# Fitting a nanobody to a DUF1643 domain-containing protein

The surface covered by this nanobody was the end of a helix on a DUF1643 domain-containing protein, together with the surrounding loops and a little of a neighboring strand. It offered a mix of hydrophobic side chains, accessible backbone and charged residues.

Target sequence: MVRDRDTDASKGGDASKGGDTEPGRPDLVTRSHVKDGAPSTAVYSPCDGYRYSLTRTWDTGAGRLLYIMLNPSKATEVQNDPTVERCERRARALGFGAFRVTNIFAWRETDPKALRKAPFPTGPDNDAAIAEGLAWADTVIAGWGAHGAHLDRGAQVAALLRASGHEIHHLGLTKDGHPRHPLYIAYAQAPVIWDFSGN

Starting nanobody: QWQLVESGGGLVQAGGSLRLSCTASGFDLSDYTLGWYRQTAGNEREWVAFIINADFITYADSVKGRFTISRDNAKNTVYLQMNSLKPEDTAVYYCAATDLETIERSWGQGTPVTVSS

This is the structural model for those sequences.
């Protein structure tokens, strides 16, 4: 049995965690901030090059919305970028009380063309971060766009999502079947269940 | 005279059914997303169900398969059909309308539901 310590340990020095230590994900870095009254956390690689998840909660009594996007840009637990701002506003407009962003690539990069040049854009812990998000969420929206064709990664994640048995939504599909990125999609656009046909 | 008015609450035995209604006056619900929440004394409001349209409906895990949300924009009304009721469903039920442009939420006054064993 594992016990978490979330007490203010600044006065008591370091507190060791009790219980068994399991093999798990590498030593990832979790950062926390309260943005406009909403507790926020983001999980990064130790090298700071990958952001595996960003979570913000403003109403614990409401549902949790997971986005699976292309890759992180400048948003953190402290600040939004245009994409995450749109994601947060959409989650609030749809009646959710929390959102989490994960990505098909965890590499932090603002330019999709530069993302294509990154040598290891997925990140070694990214599939685990997606799976943790699926278990956390009440509703899931995929929105990685056509750039998800890079390295066949969009198809790999779609197969993971299909195998998971979770109901996945999108905000429209591109003509080649990629779930549209939400940045320019109206808030009134209802999420649509993604039919994983073509077996 | 902007308001949301819930109706249909009451006392019911476990296993029974109730249908809640929420009608808007003074504004048009068609431009809103709609939800039902519930609250027991001393606790925060808990999300129950949410609807944009017939193709996007979500339910809390605790009510899936038992509750059905629907809306009728012509009647400016949102419904919650509650079947197979359990004592833990006892709460004050609130409808909510969320403006898609501003994300502001308007609440009804609530309708009490009591489920006796």

Residues are numbered sequentially along each chain, not by an antibody scheme. All structures and effects on binding described here were computed predictions, not laboratory measurements.

At the start, the nanobody's CDR3 loop lay against target helix residues R89, R92 and A93. CDR2 covered target L94, G95 and F96 and extended to A190 and P191, while the framework met the target loop around T60 and G61. Each mutant was built from the incumbent, the best design so far, and compared with it. Substitutions were carried forward only when a mutant came out ahead.

## I103Y

Binder I103, in CDR3, rested against target R92 and A93. In the I103Y mutant, predicted recognition of the target was poorer. No reliable binding pose emerged, so the tyrosine's contacts were unknown, though its ring may have been too bulky to sit against the helix.

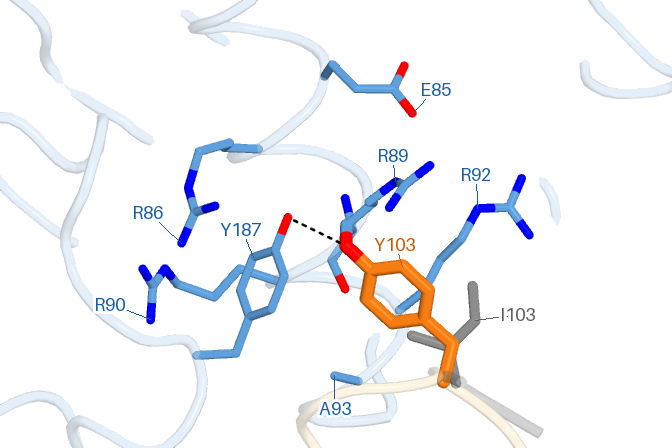
I103Y is shown with the old side chain in gray, the new one in orange and target residues, including R89, R92 and A93, in blue. The close-ups each come from a single predicted structure, whose polar contacts are dashed; the text follows the consensus of the predictions, so the two can differ.

## I52W

In CDR2, binder I52 touched target L94 and A190. The computed call on I52W was better binding, and this mutant became the incumbent. Tryptophan kept both contacts, reached target Y187 and A188, and hydrogen-bonded to the A188 backbone. Engaging more of that loop probably helped.

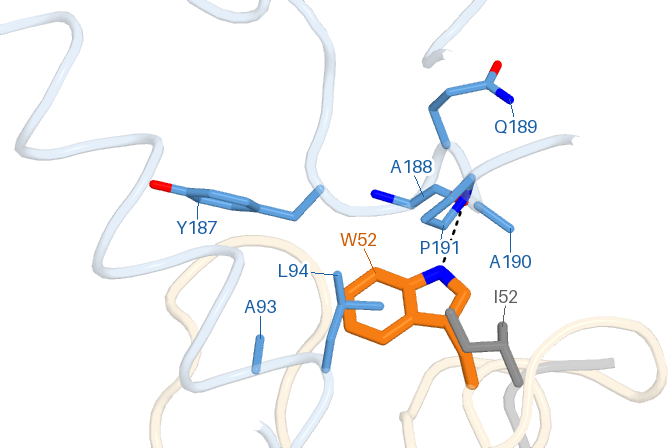
I52W is shown with target L94 and the loop from Y187 to P191.

## E101A and R105N

Both substitutions removed a charge from CDR3. In the incumbent, binder E101 had no consistent partner, and R105 only grazed target R92. Together, the changes were predicted to make the nanobody bind worse. The mutant could not be placed with confidence, and such sparse contacts neither explained the loss nor singled out either substitution.

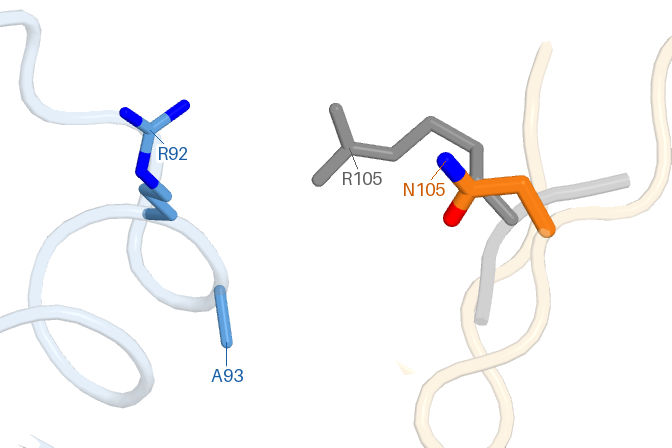
R105N is overlaid on the earlier design's pose, beside target R92 and A93.

## T58S and L100V

This pair trimmed binder T58 in CDR2, which brushed target F96, and binder L100 in CDR3, which brushed target Y187 and A188. In the double mutant, modelled recognition was far poorer, and there was no dependable pose. One or both side chains may have mattered more than their light contacts suggested.

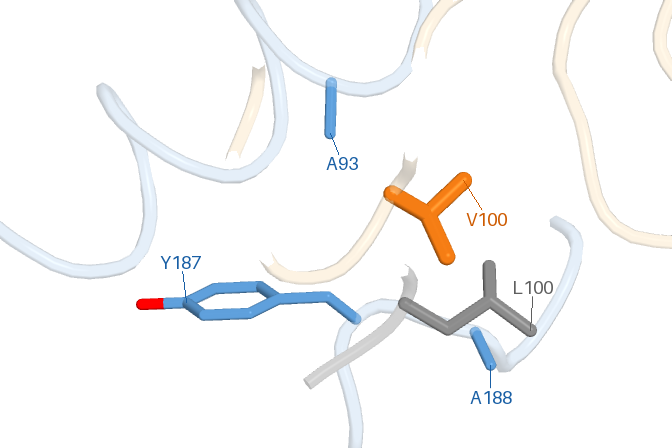
L100V is shown near target A93, Y187 and A188.

## T58R and T98I

Binder T58, still only brushing target F96, became arginine, while binder T98, a CDR3 residue with no stable contact in the incumbent, became isoleucine. The predicted call was better binding, and both substitutions were carried forward. R58 lay against target F96, and I98 against target A93. Added packing at either site could have supplied the gain.

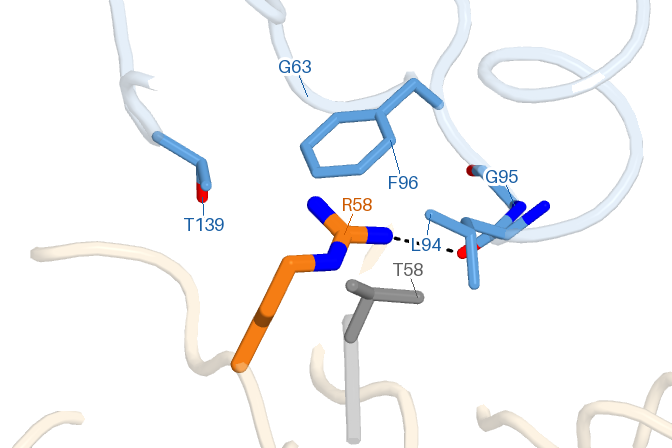
T58R is shown among target G63, L94, G95, F96 and T139.

## R105K

In the new incumbent, R105 of CDR3 formed a salt bridge with target D59. R105K was predicted to make the nanobody bind better, and it was kept.

The lysine hardly reached D59, but contacts shifted elsewhere. Binder F50 gained packing against target L94 and F96, and binder W52 regained its hydrogen bond to the target A188 backbone, although binder R58 no longer leaned on F96. The benefit may have come from CDR2 settling differently.

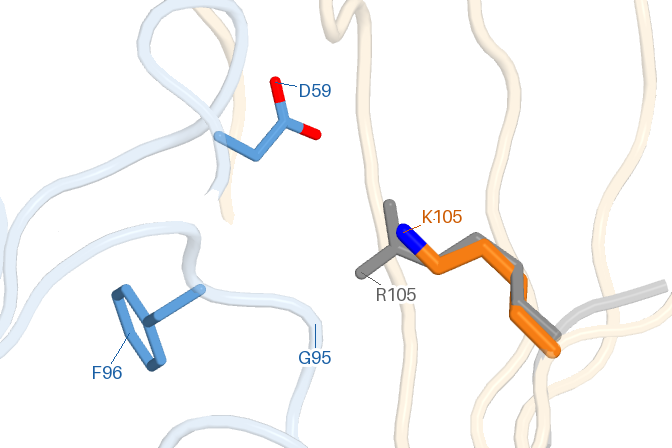
R105K is shown with target D59, G95 and F96.

## I98L

Binder I98 sat against target A93, and leucine offered the same atoms with different branching. In the I98L mutant, predicted recognition was far poorer. Leucine still touched A93, but binder W52 lost its hydrogen bond to the target A188 backbone. The shape of this CDR3 side chain seemed to influence how CDR2 sat.

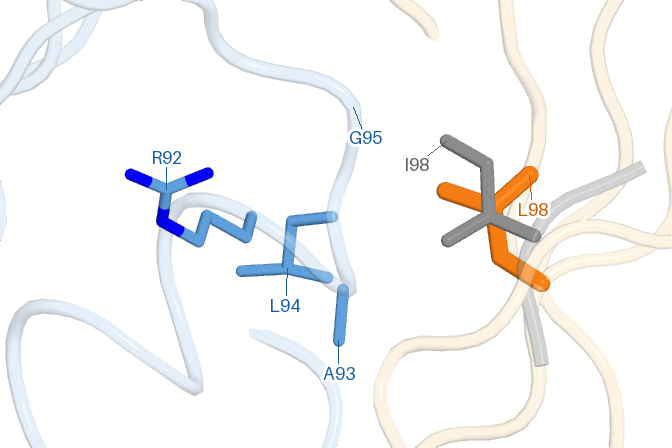
I98L is shown beside target R92, A93, L94 and G95.

## R58N

By now, binder R58 hydrogen-bonded to target T139 and H169 and formed a salt bridge with target E167. For R58N, the computed call was worse binding.

Asparagine kept a bond to T139 and touched target F96, but lacked the links to H169 and E167. Binder F50 also lost contact with target L94 and F96. A short, neutral side chain was probably a poor stand-in for arginine's reach and charge.

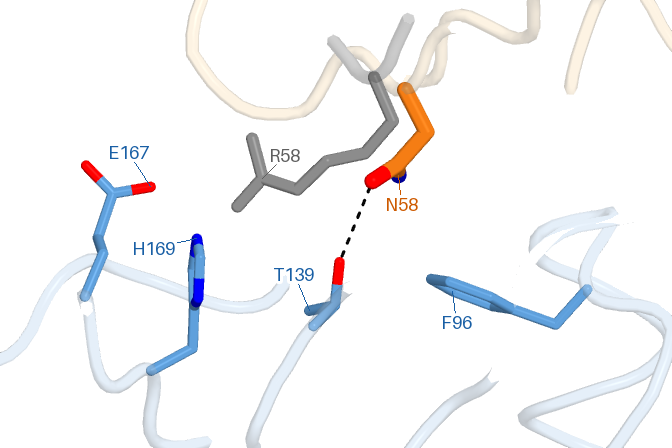
R58N is shown with target F96, T139, E167 and H169.

## E101R

This substitution reversed the charge of binder E101, whose backbone was now hydrogen-bonded to target R89. E101R was predicted to leave binding about the same, so the incumbent stayed. Arginine made the same bond, although binder F50 slipped off target L94. A contact made through the backbone plausibly depended little on the side chain.

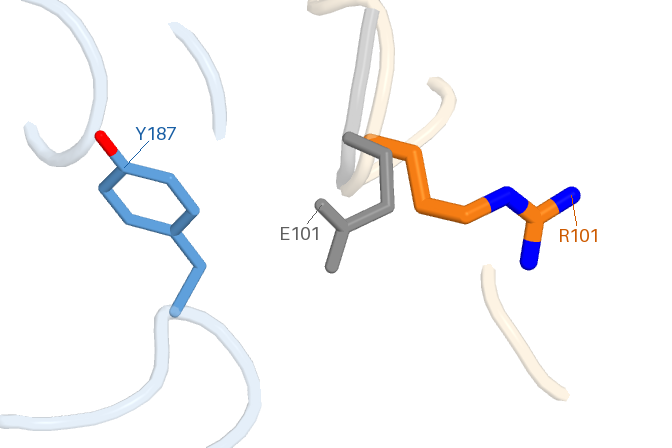
E101R is shown near target Y187.

## F50I and I98Y

Binder F50, in CDR2, spanned target L94, G95 and F96, while binder I98 met target A93. In the mutant carrying F50I and I98Y, modelled recognition was far poorer. I50 touched only G95, and Y98 merely skimmed target R92 and A93. Packing thinned at both sites, so either could have caused the drop.

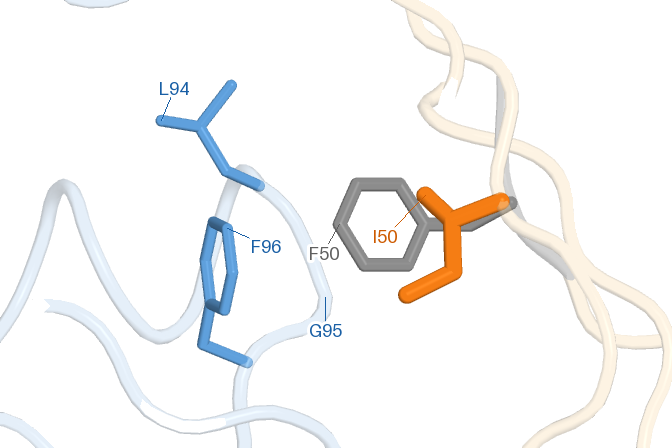
F50I is shown against target L94, G95 and F96.

## R58K and I103D

Binder R58 had polar links to target T139, E167 and H169, and binder I103 lay along target R89, R92 and A93. The predicted call on R58K with I103D was far worse binding.

Lysine kept the E167 salt bridge and touched T139, but lost the hydrogen bonds. Aspartate lost contact with R89 and formed no salt bridge, despite the nearby target arginines. Lost hydrogen bonds, lost hydrophobic surface or both may have been responsible.

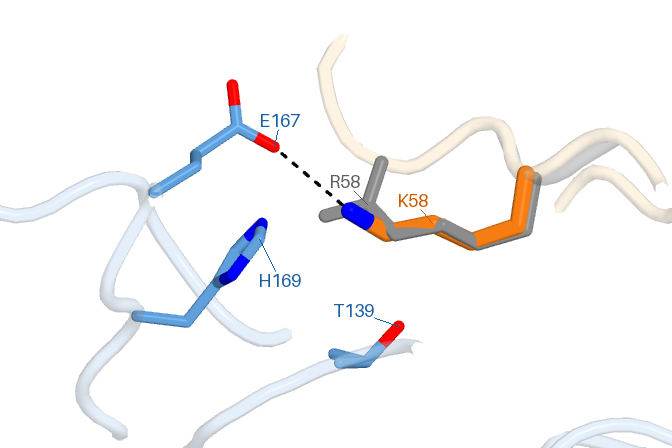
R58K is shown with target T139, E167 and H169.

## T33K and I103V

In CDR1, binder T33 hydrogen-bonded to the backbone of target A93 and touched L94, while binder I103 covered target R89, R92 and A93. Together, T33K and I103V were predicted to make the nanobody bind far worse, and no trustworthy pose emerged. Lysine may have crowded the helix, or valine may have covered too little of it.

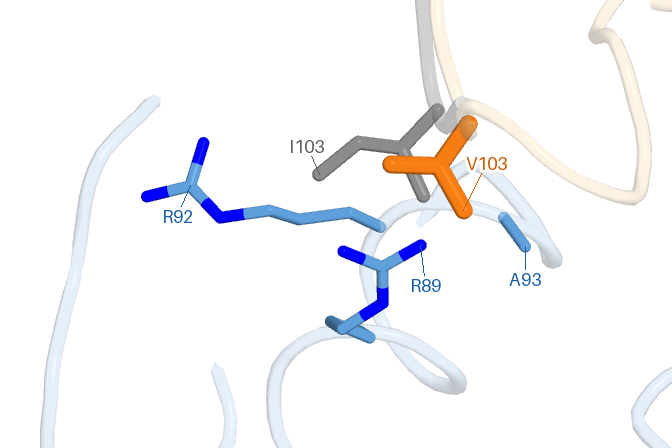
I103V is shown beside target R89, R92 and A93.

## I98V

Valine shortened binder I98, the neighbor of target A93, by one carbon. In the I98V mutant, computed recognition was far poorer.

The A93 contact survived. Elsewhere, binder F50 lost target F96, binder W47 gained packing against target G61, and binder D61 was no longer close to the similarly charged target D138. These mixed changes did not explain so large a drop.

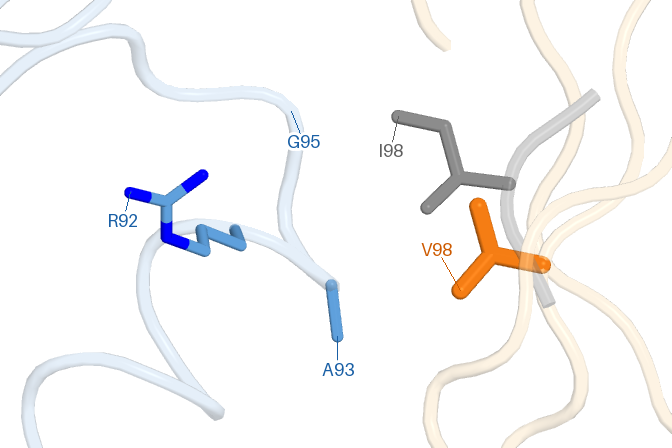
I98V is shown with target R92, A93 and G95.

## N53F

Binder N53, in CDR2, made only glancing contact with target A190. For N53F, the modelled call was worse binding. Phenylalanine settled against target A188, while binder W52 gained contact with target A93 and L94 but lost its bond to the A188 backbone. The new ring may have displaced its neighbor.

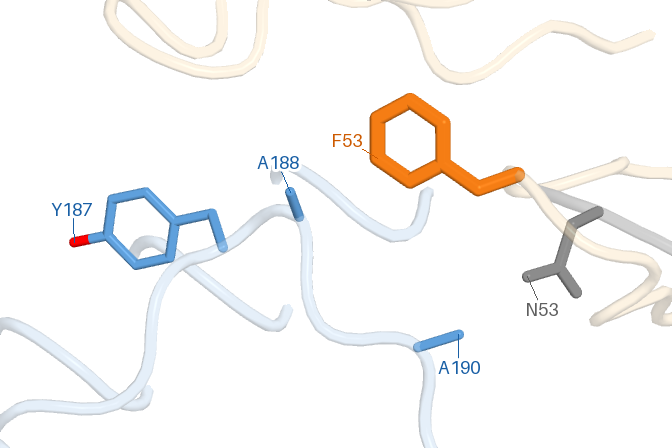
N53F is shown near target Y187, A188 and A190.

## T102W

In CDR3, binder T102 just reached target R89. T102W was predicted to make the nanobody bind far worse. Tryptophan found no lasting partner on the target. Losing so faint a contact hardly accounted for the result, and the bulky ring may instead have disturbed the shape of CDR3.

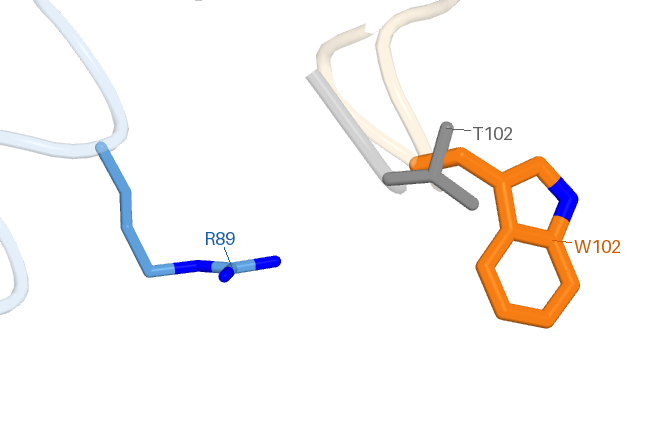
T102W is shown with target R89.

## W52L

Binder W52 lay against target A188 and A190 and hydrogen-bonded to the A188 backbone. In the W52L mutant, predicted recognition was far better, and it became the incumbent.

Leucine gave up the hydrogen bond but touched target L94 along with A188 and A190, while binder F50 lost contact with target L94 and F96. Leucine may have suited this gap best because it reached A188, which the original isoleucine had not, without tryptophan's bulk.

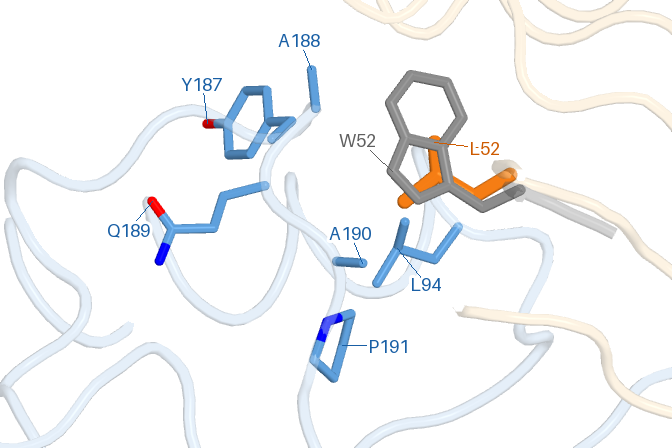
W52L is shown with target L94 and the loop from Y187 to P191.

## I98F

Binder I98 still rested on target A93 in this incumbent. The computed call on I98F was worse binding. Phenylalanine met target G95 instead, and binder R58 gained a salt bridge with target E167. The ring was probably too large for isoleucine's place beside A93.

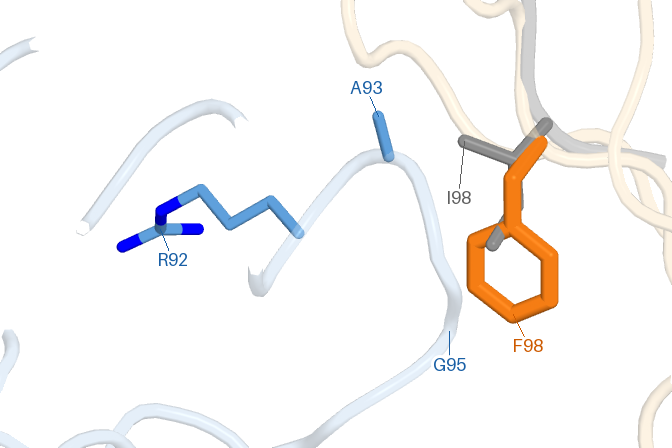
I98F is shown beside target R92, A93 and G95.

## F56M

Binder F56, in CDR2, nestled among target L94, F96, T139, H169 and P191. F56M was predicted to make the nanobody bind far worse.

Methionine retained only F96 and P191. Binder W47 lost its backbone bond to target G61 and its contact with G63, and binder L52 left target A188, although binder R58 gained a bond to the target A62 backbone. A flexible chain apparently could not replace the broad ring in seating the nanobody.

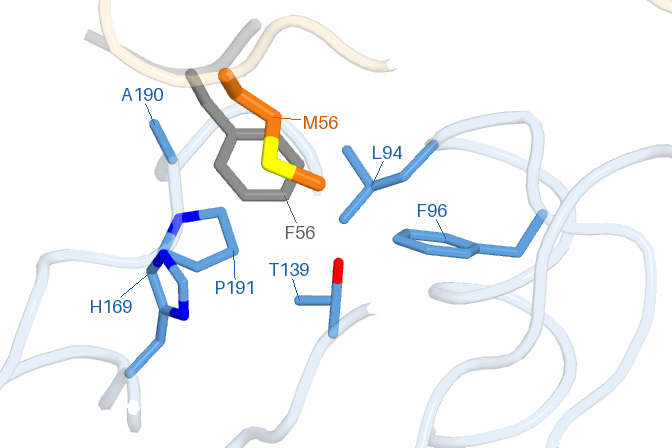
F56M is shown among target L94, F96, T139, H169 and P191.

## The final design

The best design overall was the incumbent established by W52L. Relative to the start, it carried I52L, T58R, T98I and R105K, and it was predicted to bind far better, with a confidently modelled interface.

Final nanobody: QWQLVESGGGLVQAGGSLRLSCTASGFDLSDYTLGWYRQTAGNEREWVAFILNADFIRYADSVKGRFTISRDNAKNTVYLQMNSLKPEDTAVYYCAAIDLETIEKSWGQGTPVTVSS

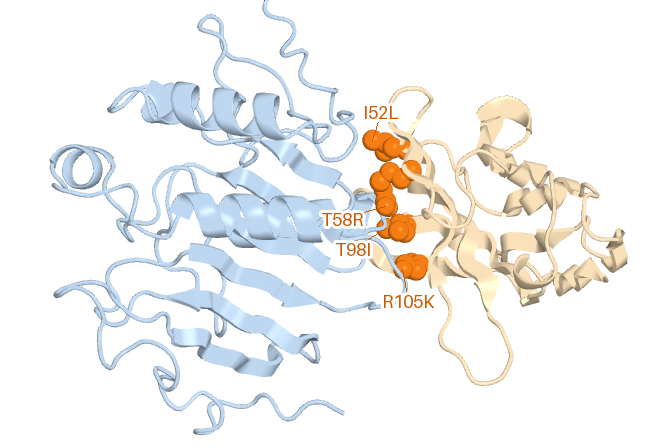
The whole final complex is shown with the target in pale blue, the binder in pale orange and the side chains that differ from the start as orange spheres.

## What this target wants from a binder

Against the target helix, the predictions favored closely fitted aliphatic side chains. Isoleucine at binder position 98, beside target A93, beat leucine, valine and phenylalanine. Binder I103, L100 and T33 also met this region, and every mutant that altered them fell behind, although only I103 was changed alone.

In CDR2, the predictions favored an aromatic ring at 56 and leucine at 52, bridging target L94, A188 and A190. Arginine was preferred to asparagine at 58. Its partners varied, and in the final design it lay against target F96 and hydrogen-bonded to the backbones of target L94 and G95. Binder F50 covered G95, while framework residues Y37, E44 and W47, never substituted, held the target loop from D59 to G63.

Lysine was favored over arginine at binder position 105, and position 101 tolerated a charge reversal. The predictions argued against adding aromatic bulk at binder positions 53, 98, 102 or 103, and against preserving a polar contact for its own sake: R105K gave up a salt bridge and W52L a hydrogen bond, yet both improved predicted binding.